Researcher: This antibody Fv covers a patch of helices and loops on the carrier domain of the reducing polyketide synthase rdc5 from Metacordyceps chlamydosporia.

The target is: AAGPIITKALVSKLAKILQVPPSEIDSSRPMYRYGVDSLVAIEVRNWITKEMSANMSLMDILGAMPMEQFAVQIAKKS

The starting design is: VH: QITLKESGPTLVKPTQTLTLTCTVSGFSLTSADVHWIRQPPGKALEWLGVIEVSGYTFYNAAFMSRLTITKDNSKNQVVLTMNNMDPVDTATYYCARTEYRLMRFDYWGQGTLVTVSS VL: DIQMTQSPSSLSASVGDRVTITCKASQDISDDVAWYQQKPGKAPKLLIYDATTLQTGVPDRFSGSGYGTDFTFTISSLQPEDIATYFCQQENEILRTFGQGTKLEIK

Here is the predicted structure of the unmutated complex.
Amino acid sequence: AAGPIITKALVSKLAKILQVPPSEIDSSRPMYRYGVDSLVAIEVRNWITKEMSANMSLMDILGAMPMEQFAVQIAKKS
Amino acid sequence: QITLKESGPTLVKPTQTLTLTCTVSGFSLTSADVHWIRQPPGKALEWLGVIEVSGYTFYNAAFMSRLTITKDNSKNQVVLTMNNMDPVDTATYYCARTEYRLMRFDYWGQGTLVTVSS
Amino acid sequence: DIQMTQSPSSLSASVGDRVTITCKASQDISDDVAWYQQKPGKAPKLLIYDATTLQTGVPDRFSGSGYGTDFTFTISSLQPEDIATYFCQQENEILRTFGQGTKLEIK
């Protein structure tokens, strides 16, 4: 049940970093689609570690995993 | 006029280290990422890795133990180093760019054929 | 890794023909497909990105379609200068993968 809450938090955080409205981010797609480079990926990973006590890899963030699925993985690891 | 041009040796012996230089013009390495891609004769293109605007690198896991990509922004140069070359590494090597935060390769170099043989 | 399976591997057609090439992705990649033209001895040239968007300067006889896993590249009226190999490429993740290519020849 934490997946949807984490999805919303992830979309909000990504929108802030990328300086776009959250409504322009489709959580059924990978973050990489939206121009996430290694620096943004590191910022997202650090945020996840700090706020959710989960360790996600840079490959997961830069990979093909949709944000909704990624959020489920965060929930499992927190 | 955006251009990329690969340069380096065309013949390398097995076990030797390959060093290729991509020289760019018409854009800054502070505004675009540069990728290395190779094409073995008669086979599909293979993505090797990228050096991003920030200087961070990411490599294809199949090659990452043998690859290093570096750049010098002031010289407009991106350098590929690939250790322990083998005849199966014979390919045309290309550098190509993506604009910052974009995914597509909008400009490619002409490529350089590297043959690995005794 | 996302595999891109392209068909056919080769194709012969006449000037003026409609040519269709397909790519299938091993998983859903939304519209994250680019198509390239590669003439013998030359680098690939970007024709289409985001499955349907024509790159600037590319003739409008080239088009792309598809979403998800099945993608199609079309030349509406084949010209002599279109002799080349055509590749799809997924742009869904940092690790890029390419179709094996379709070699297009004029009858």

Modeller: The patch includes basic Arg29 and Arg33, aromatic Tyr32, polar Asp37 and Ser38, and hydrophobic Met59 and Leu62. Binder residues are marked VH or VL, target residues are unmarked, and numbering is sequential along each chain. All structures and binding outcomes here are computed, and none comes from an assay.

Researcher: Is VH Glu52Asp with VH Ser54Asp and VL Glu91Ser a gain, a loss or neutral?

Modeller: A large predicted loss. In the starting design, VH Glu52 hydrogen-bonds to Ser38, VH Ser54 rests against Leu39, and VL Glu91 grazes Tyr32. The variant has no reliable pose, so its contacts are unknown.

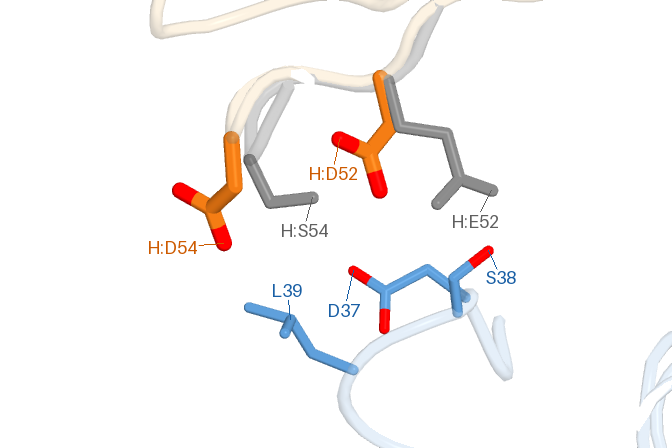
VH Glu52Asp and VH Ser54Asp are overlaid on the earlier pose, with old side chains gray, new ones orange, and the target's Asp37, Ser38 and Leu39 blue. These views use one predicted model apiece and draw its polar contacts as dashes; the text counts only contacts that most of the models share.

Researcher: How does VH Met103Leu look?

Modeller: Very promising: predicted binding improves greatly, making this the working design. In CDR-H3, methionine lies against Tyr32, while leucine also meets Arg33, suggesting a better-fitting shape. VH Arg101 gains a hydrogen bond to the Leu18 backbone, although some VL contacts with Arg29 disappear.

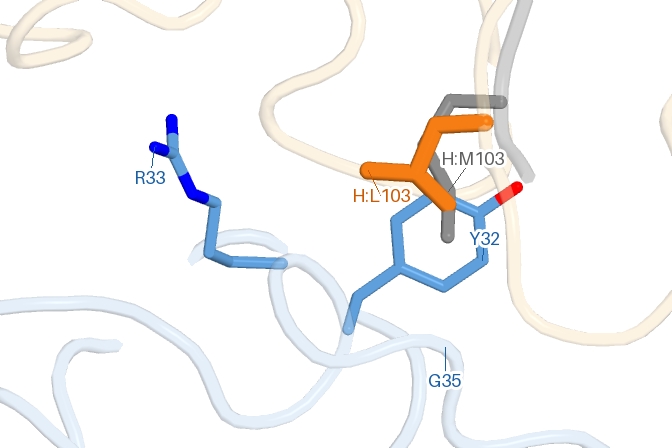
VH Met103Leu is shown with Tyr32 and Arg33.

Researcher: Should I prioritize VH Leu103Val?

Modeller: No, predicted binding falls sharply. Valine keeps Tyr32 but loses Arg33 here. Its shorter side chain, branched close to the backbone, probably fits less well.

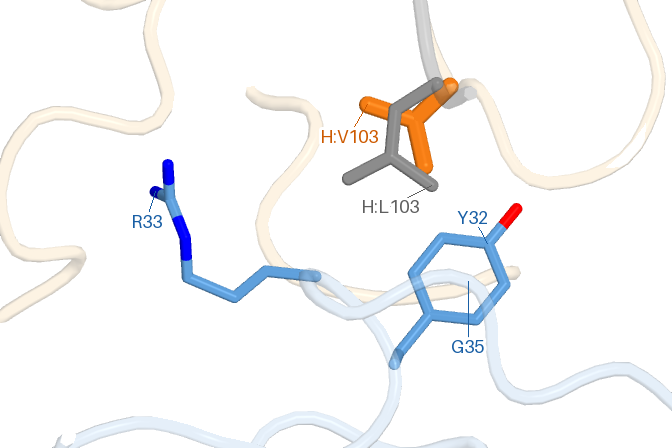
VH Leu103Val is shown with Tyr32 and Arg33.

Researcher: How would you label VL Asp31Glu with VL Ile94Val?

Modeller: A predicted loss. VL Glu31 keeps the salt bridges to Arg29 and Arg33, and VL Val94 still meets Tyr32 and Leu62. VH Glu52 loses its contact with Asp37, but the contacts offer no clear explanation.

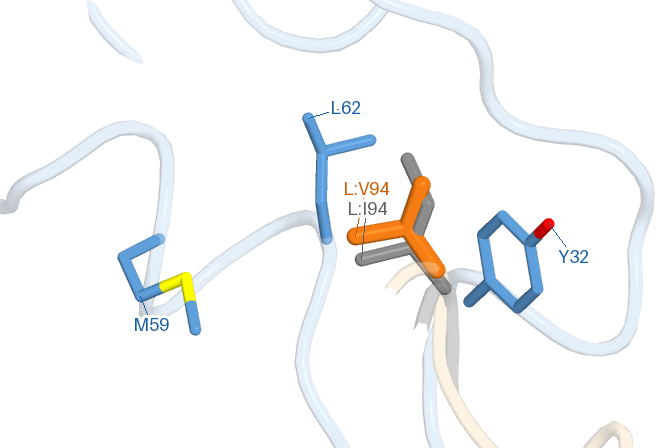
VL Ile94Val is shown with Tyr32, Met59 and Leu62.

Researcher: How do VH Phe58Ile and VL Ser30Tyr look together?

Modeller: Promising: modelled binding improves, and both enter the working design. VH Ile58 still lies against Met59 and Leu62. Where serine only brushes Arg29, VL Tyr30 covers Arg29 and Pro30 and hydrogen-bonds to the Ser28 backbone. That broader coverage may help, but neither edit is isolated.

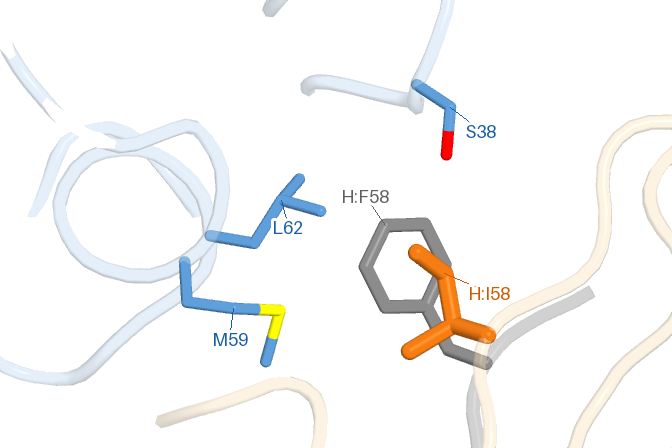
VH Phe58Ile is shown with Ser38, Met59 and Leu62.

Researcher: Should I prioritize VL Tyr30Gln with VL Glu91Trp and VL Glu93Trp?

Modeller: No, expected binding drops steeply. VL Gln30 loses Pro30, and both tryptophans settle against Tyr32, with VL position 93 leaving Gly63 and Ala64. VL Ile94 loses Tyr32 and its backbone hydrogen bond with Leu62, suggesting that the bulky rings displace CDR-L3.

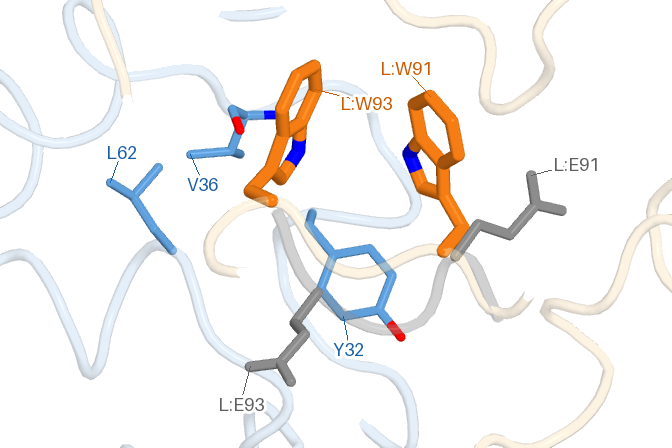
VL Glu93Trp and VL Glu91Trp appear near Tyr32 and Leu62, with the old binder overlaid on the new pose.

Researcher: Gain, loss or neutral for VH Glu52Asp, VH Tyr56Phe and VL Ile94Arg together?

Modeller: A large computed loss, with no trustworthy pose. The edits shorten the side chain bonded to Ser38, remove a hydroxyl from the ring against Ile42, and put a charge beside Tyr32 and Leu62. Any of these could contribute.

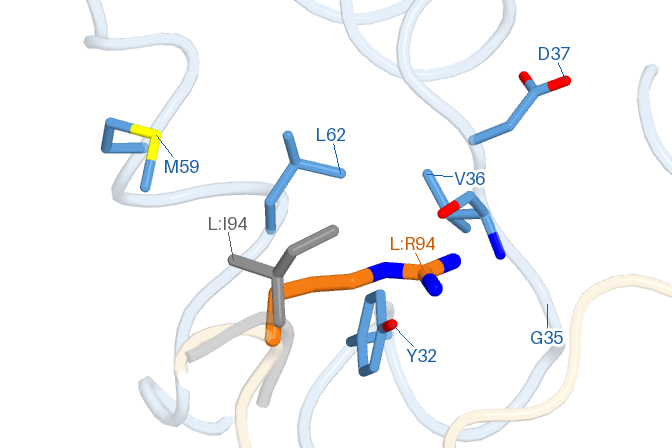
VL Ile94Arg is overlaid on the earlier pose near Tyr32, Met59 and Leu62.

Researcher: How does VL Ile94Val look alone?

Modeller: Unremarkable, with predicted binding about unchanged, so isoleucine stays. The smaller valine stops packing against Leu62 but keeps the backbone hydrogen bond and the Tyr32 contact. This hints that VL Asp31Glu accounts for the earlier paired loss, though the background differs.

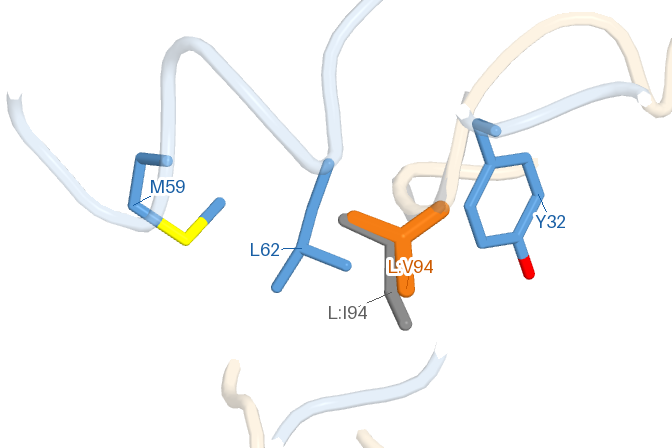
VL Ile94Val appears beside Tyr32, Met59 and Leu62.

Researcher: Is VH Glu52His worth prioritizing?

Modeller: No, predicted binding falls heavily, and no dependable pose emerges. This CDR-H2 glutamate bonds to both the side chain and backbone of Ser38, despite the like charge of nearby Asp37. Histidine probably cannot reproduce that geometry.

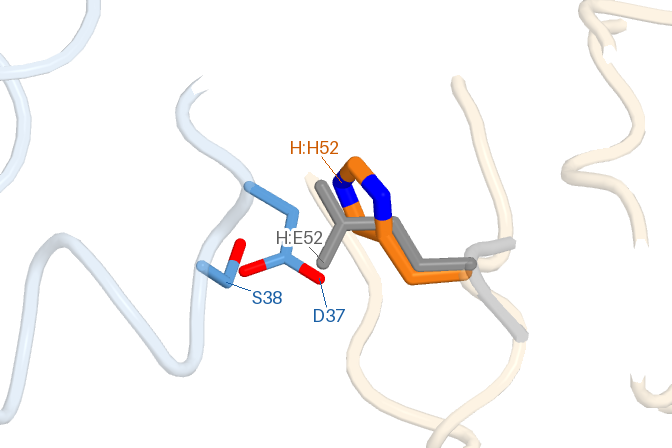
VH Glu52His is overlaid on the earlier pose near Asp37 and Ser38.

Researcher: What label fits VL Asp32Ile with VL Glu93Asn?

Modeller: A large predicted loss. VL Asn93 keeps Gly63 and Ala64, while VL Ile32 trades salt bridges with Arg29 and Arg33 for simple contact with Arg33. VL Asp31 also loses its Arg33 bridge, so the hydrophobic branch may disturb its charged neighbours.

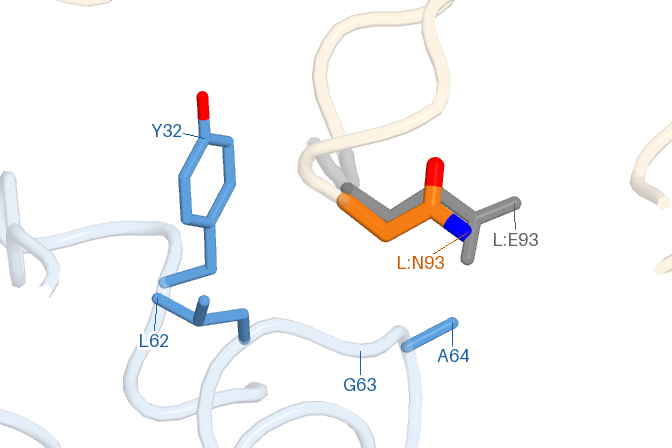
VL Glu93Asn is shown with Gly63 and Ala64.

Researcher: How does VH Leu103Val look on the current working design?

Modeller: Poor; modelled binding deteriorates. This time valine keeps both Tyr32 and Arg33, but VL Asp31 loses its salt bridge to Arg33. A poorer fit around that arginine could explain both valine results.

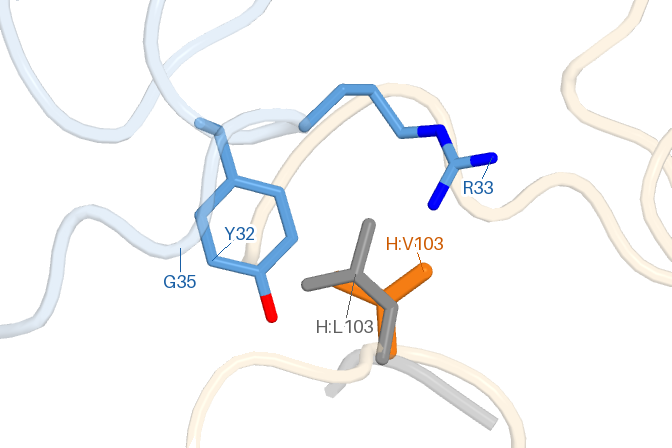
VH Leu103Val appears beside Tyr32, Arg33 and Gly35.

Researcher: Should I prioritize VH Arg101Tyr?

Modeller: No, predicted binding is far weaker. Arginine reaches from CDR-H3 to Leu18 and Gly35, hydrogen-bonding to the Leu18 backbone. A rigid ring may not match that flexible reach, though the variant's pose is too uncertain to tell.

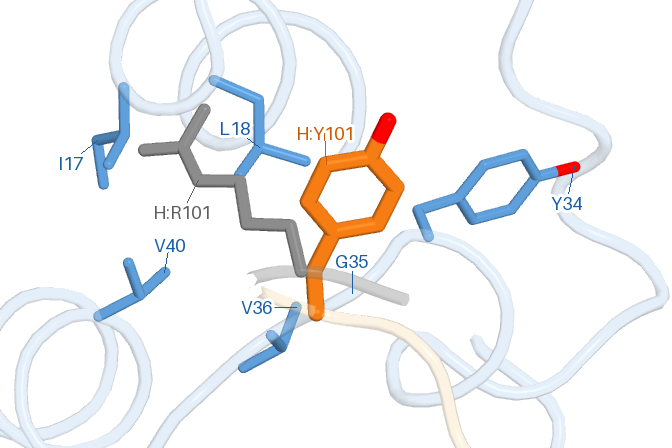
VH Arg101Tyr is overlaid on the earlier pose near Leu18 and Gly35.

Researcher: Gain, loss or neutral for VH Ile58Phe, VH Leu103Gln and VL Asn92Ser together?

Modeller: A predicted gain, and all three join the working design. VH Gln103 stays against Tyr32, and its amide suits the polar backbone there, adding hydrogen bonds to Tyr32 and Arg33. The restored VH Phe58 keeps Met59 and Leu62, while VL Ser92, like asparagine, only skims the target. The new bonds are a plausible cause, but the credit cannot be separated.

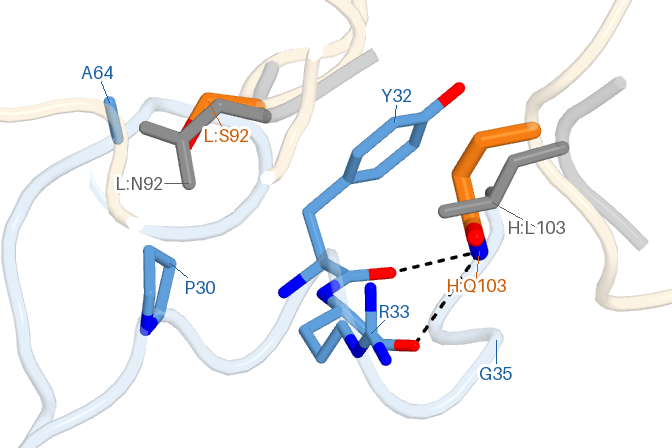
VH Leu103Gln and VL Asn92Ser are shown with Pro30, Tyr32, Arg33 and Ala64.

Researcher: How does VH Ser54Leu with VL Asp32Ala and VL Arg96Phe look?

Modeller: Very poor; computed binding deteriorates greatly, leaving no credible pose. The edits add bulk near Leu39, remove an acid paired with Arg29 and Arg33, and replace the arginine that hydrogen-bonds to Tyr32. Their separate effects are unknown.

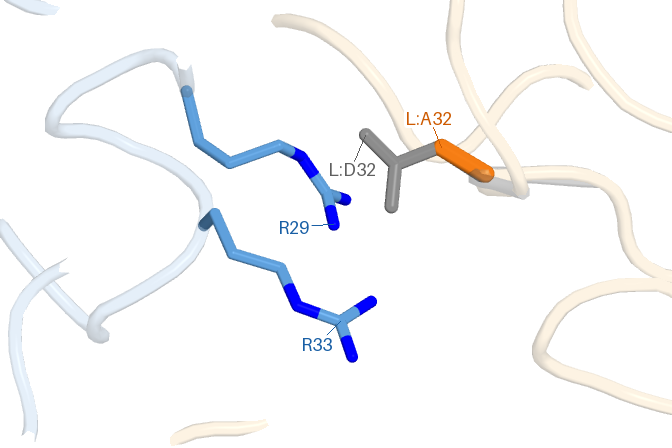
VL Asp32Ala is overlaid on the earlier pose near Arg29 and Arg33.

Researcher: Should I prioritize VL Asp32Gly?

Modeller: No particular reason; predicted binding is about the same, and aspartate stays. Glycine gives up the salt bridges, but VH Gln103 and VL Glu91 now touch Arg33, and VL Tyr30 reaches Pro66, perhaps compensating. Losing this charge is therefore unlikely, alone, to explain the designs with isoleucine or alanine here.

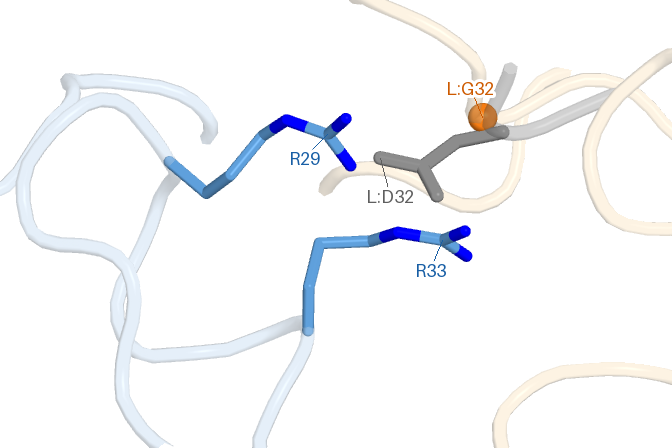
VL Asp32Gly is shown with Arg29 and Arg33.

Researcher: How would you label VH Ser54Ile with VH Tyr56Asn and VL Ile94Leu?

Modeller: A predicted loss. VH Ile54 sits more fully against Leu39, and VL Leu94 keeps isoleucine's contacts. VH Asn56 gains a hydrogen bond to Ser38 but loses Ile42, so giving up the ring's hydrophobic contact may be the cost.

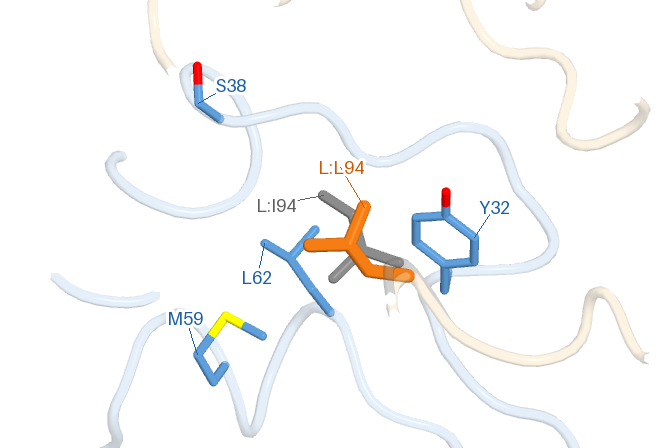
VL Ile94Leu is shown with Tyr32, Met59 and Leu62.

Researcher: How does VL Ser92Val look?

Modeller: Promising: predicted binding improves, and the working design takes it. Serine hardly reaches the target, whereas valine nestles against Ala64. Its methyl groups probably suit that small nonpolar surface.

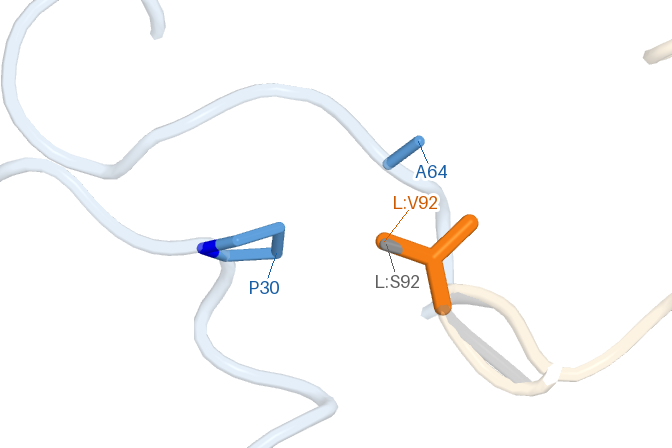
VL Ser92Val is shown with Pro30 and Ala64.

Researcher: Should I prioritize VH Glu52Pro with VL Asp31Arg and VL Glu93Arg?

Modeller: No, expected binding falls sharply, with no reliable pose. Proline removes the carboxylate that holds Ser38, and VL Arg31 would face Arg29 and Arg33, probably repelling them. VL Arg93 replaces a residue that touches Met59 and Gly63 and hydrogen-bonds to the Ala64 backbone.

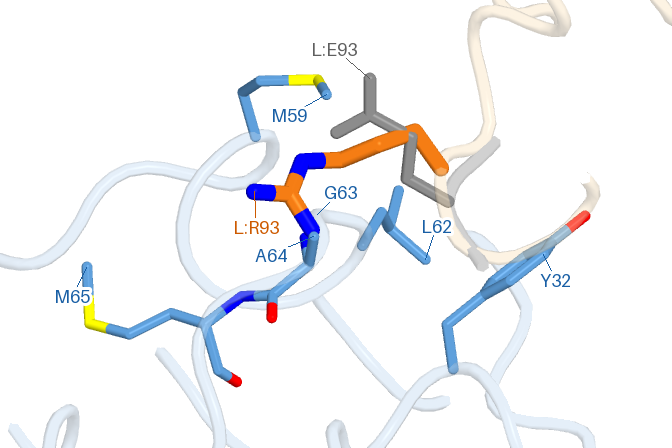
VL Glu93Arg is overlaid on the earlier pose near Met59, Gly63 and Ala64.

Researcher: Which design is best overall?

Modeller: The one carrying VH Met103Gln, VL Ser30Tyr and VL Asn92Val relative to the start. Its predicted binding is far better, and its interface is modelled with confidence.

Its sequence is: VH: QITLKESGPTLVKPTQTLTLTCTVSGFSLTSADVHWIRQPPGKALEWLGVIEVSGYTFYNAAFMSRLTITKDNSKNQVVLTMNNMDPVDTATYYCARTEYRLQRFDYWGQGTLVTVSS VL: DIQMTQSPSSLSASVGDRVTITCKASQDIYDDVAWYQQKPGKAPKLLIYDATTLQTGVPDRFSGSGYGTDFTFTISSLQPEDIATYFCQQEVEILRTFGQGTKLEIK

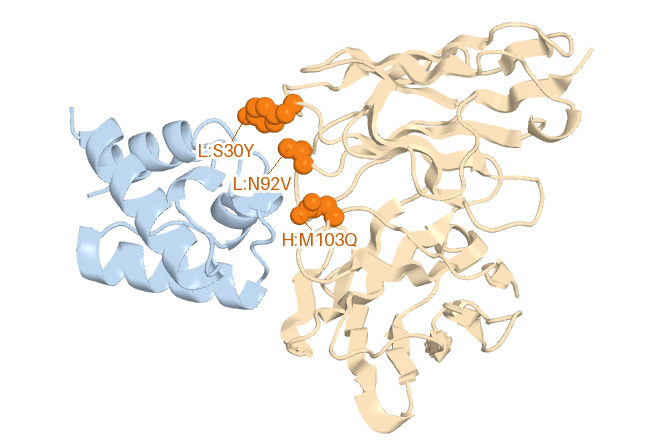
The whole final complex shows the target in pale blue, the binder in pale orange, and side chains that differ from the start as orange spheres.

Researcher: What does this target want from a binder?

Modeller: The predictions favor hydrogen bonds to its backbone: from VH Glu52 at Ser38, VH Arg101 at Leu18, and VH Gln103 at Tyr32 and Arg33, where leucine also does well. They favor acids facing Arg29 and Arg33, particularly VL Asp31, while VL position 32 tolerates glycine.

The preferred designs also cover nonpolar surfaces, with VH Tyr56 on Ile42, a hydrophobic VH residue 58 on Met59 and Leu62, VL Tyr30 on Pro30, and VL Val92 on Ala64. Tyr32 is met by VL Arg96 and by isoleucine or valine at VL position 94.

The predictions argue against VH His52, VH Tyr101 and VH Val103. Less certainly, since these edits come in combinations, they disfavor a shorter acid at VH position 52, tryptophans in CDR-L3, and arginine at VL position 31, 93 or 94.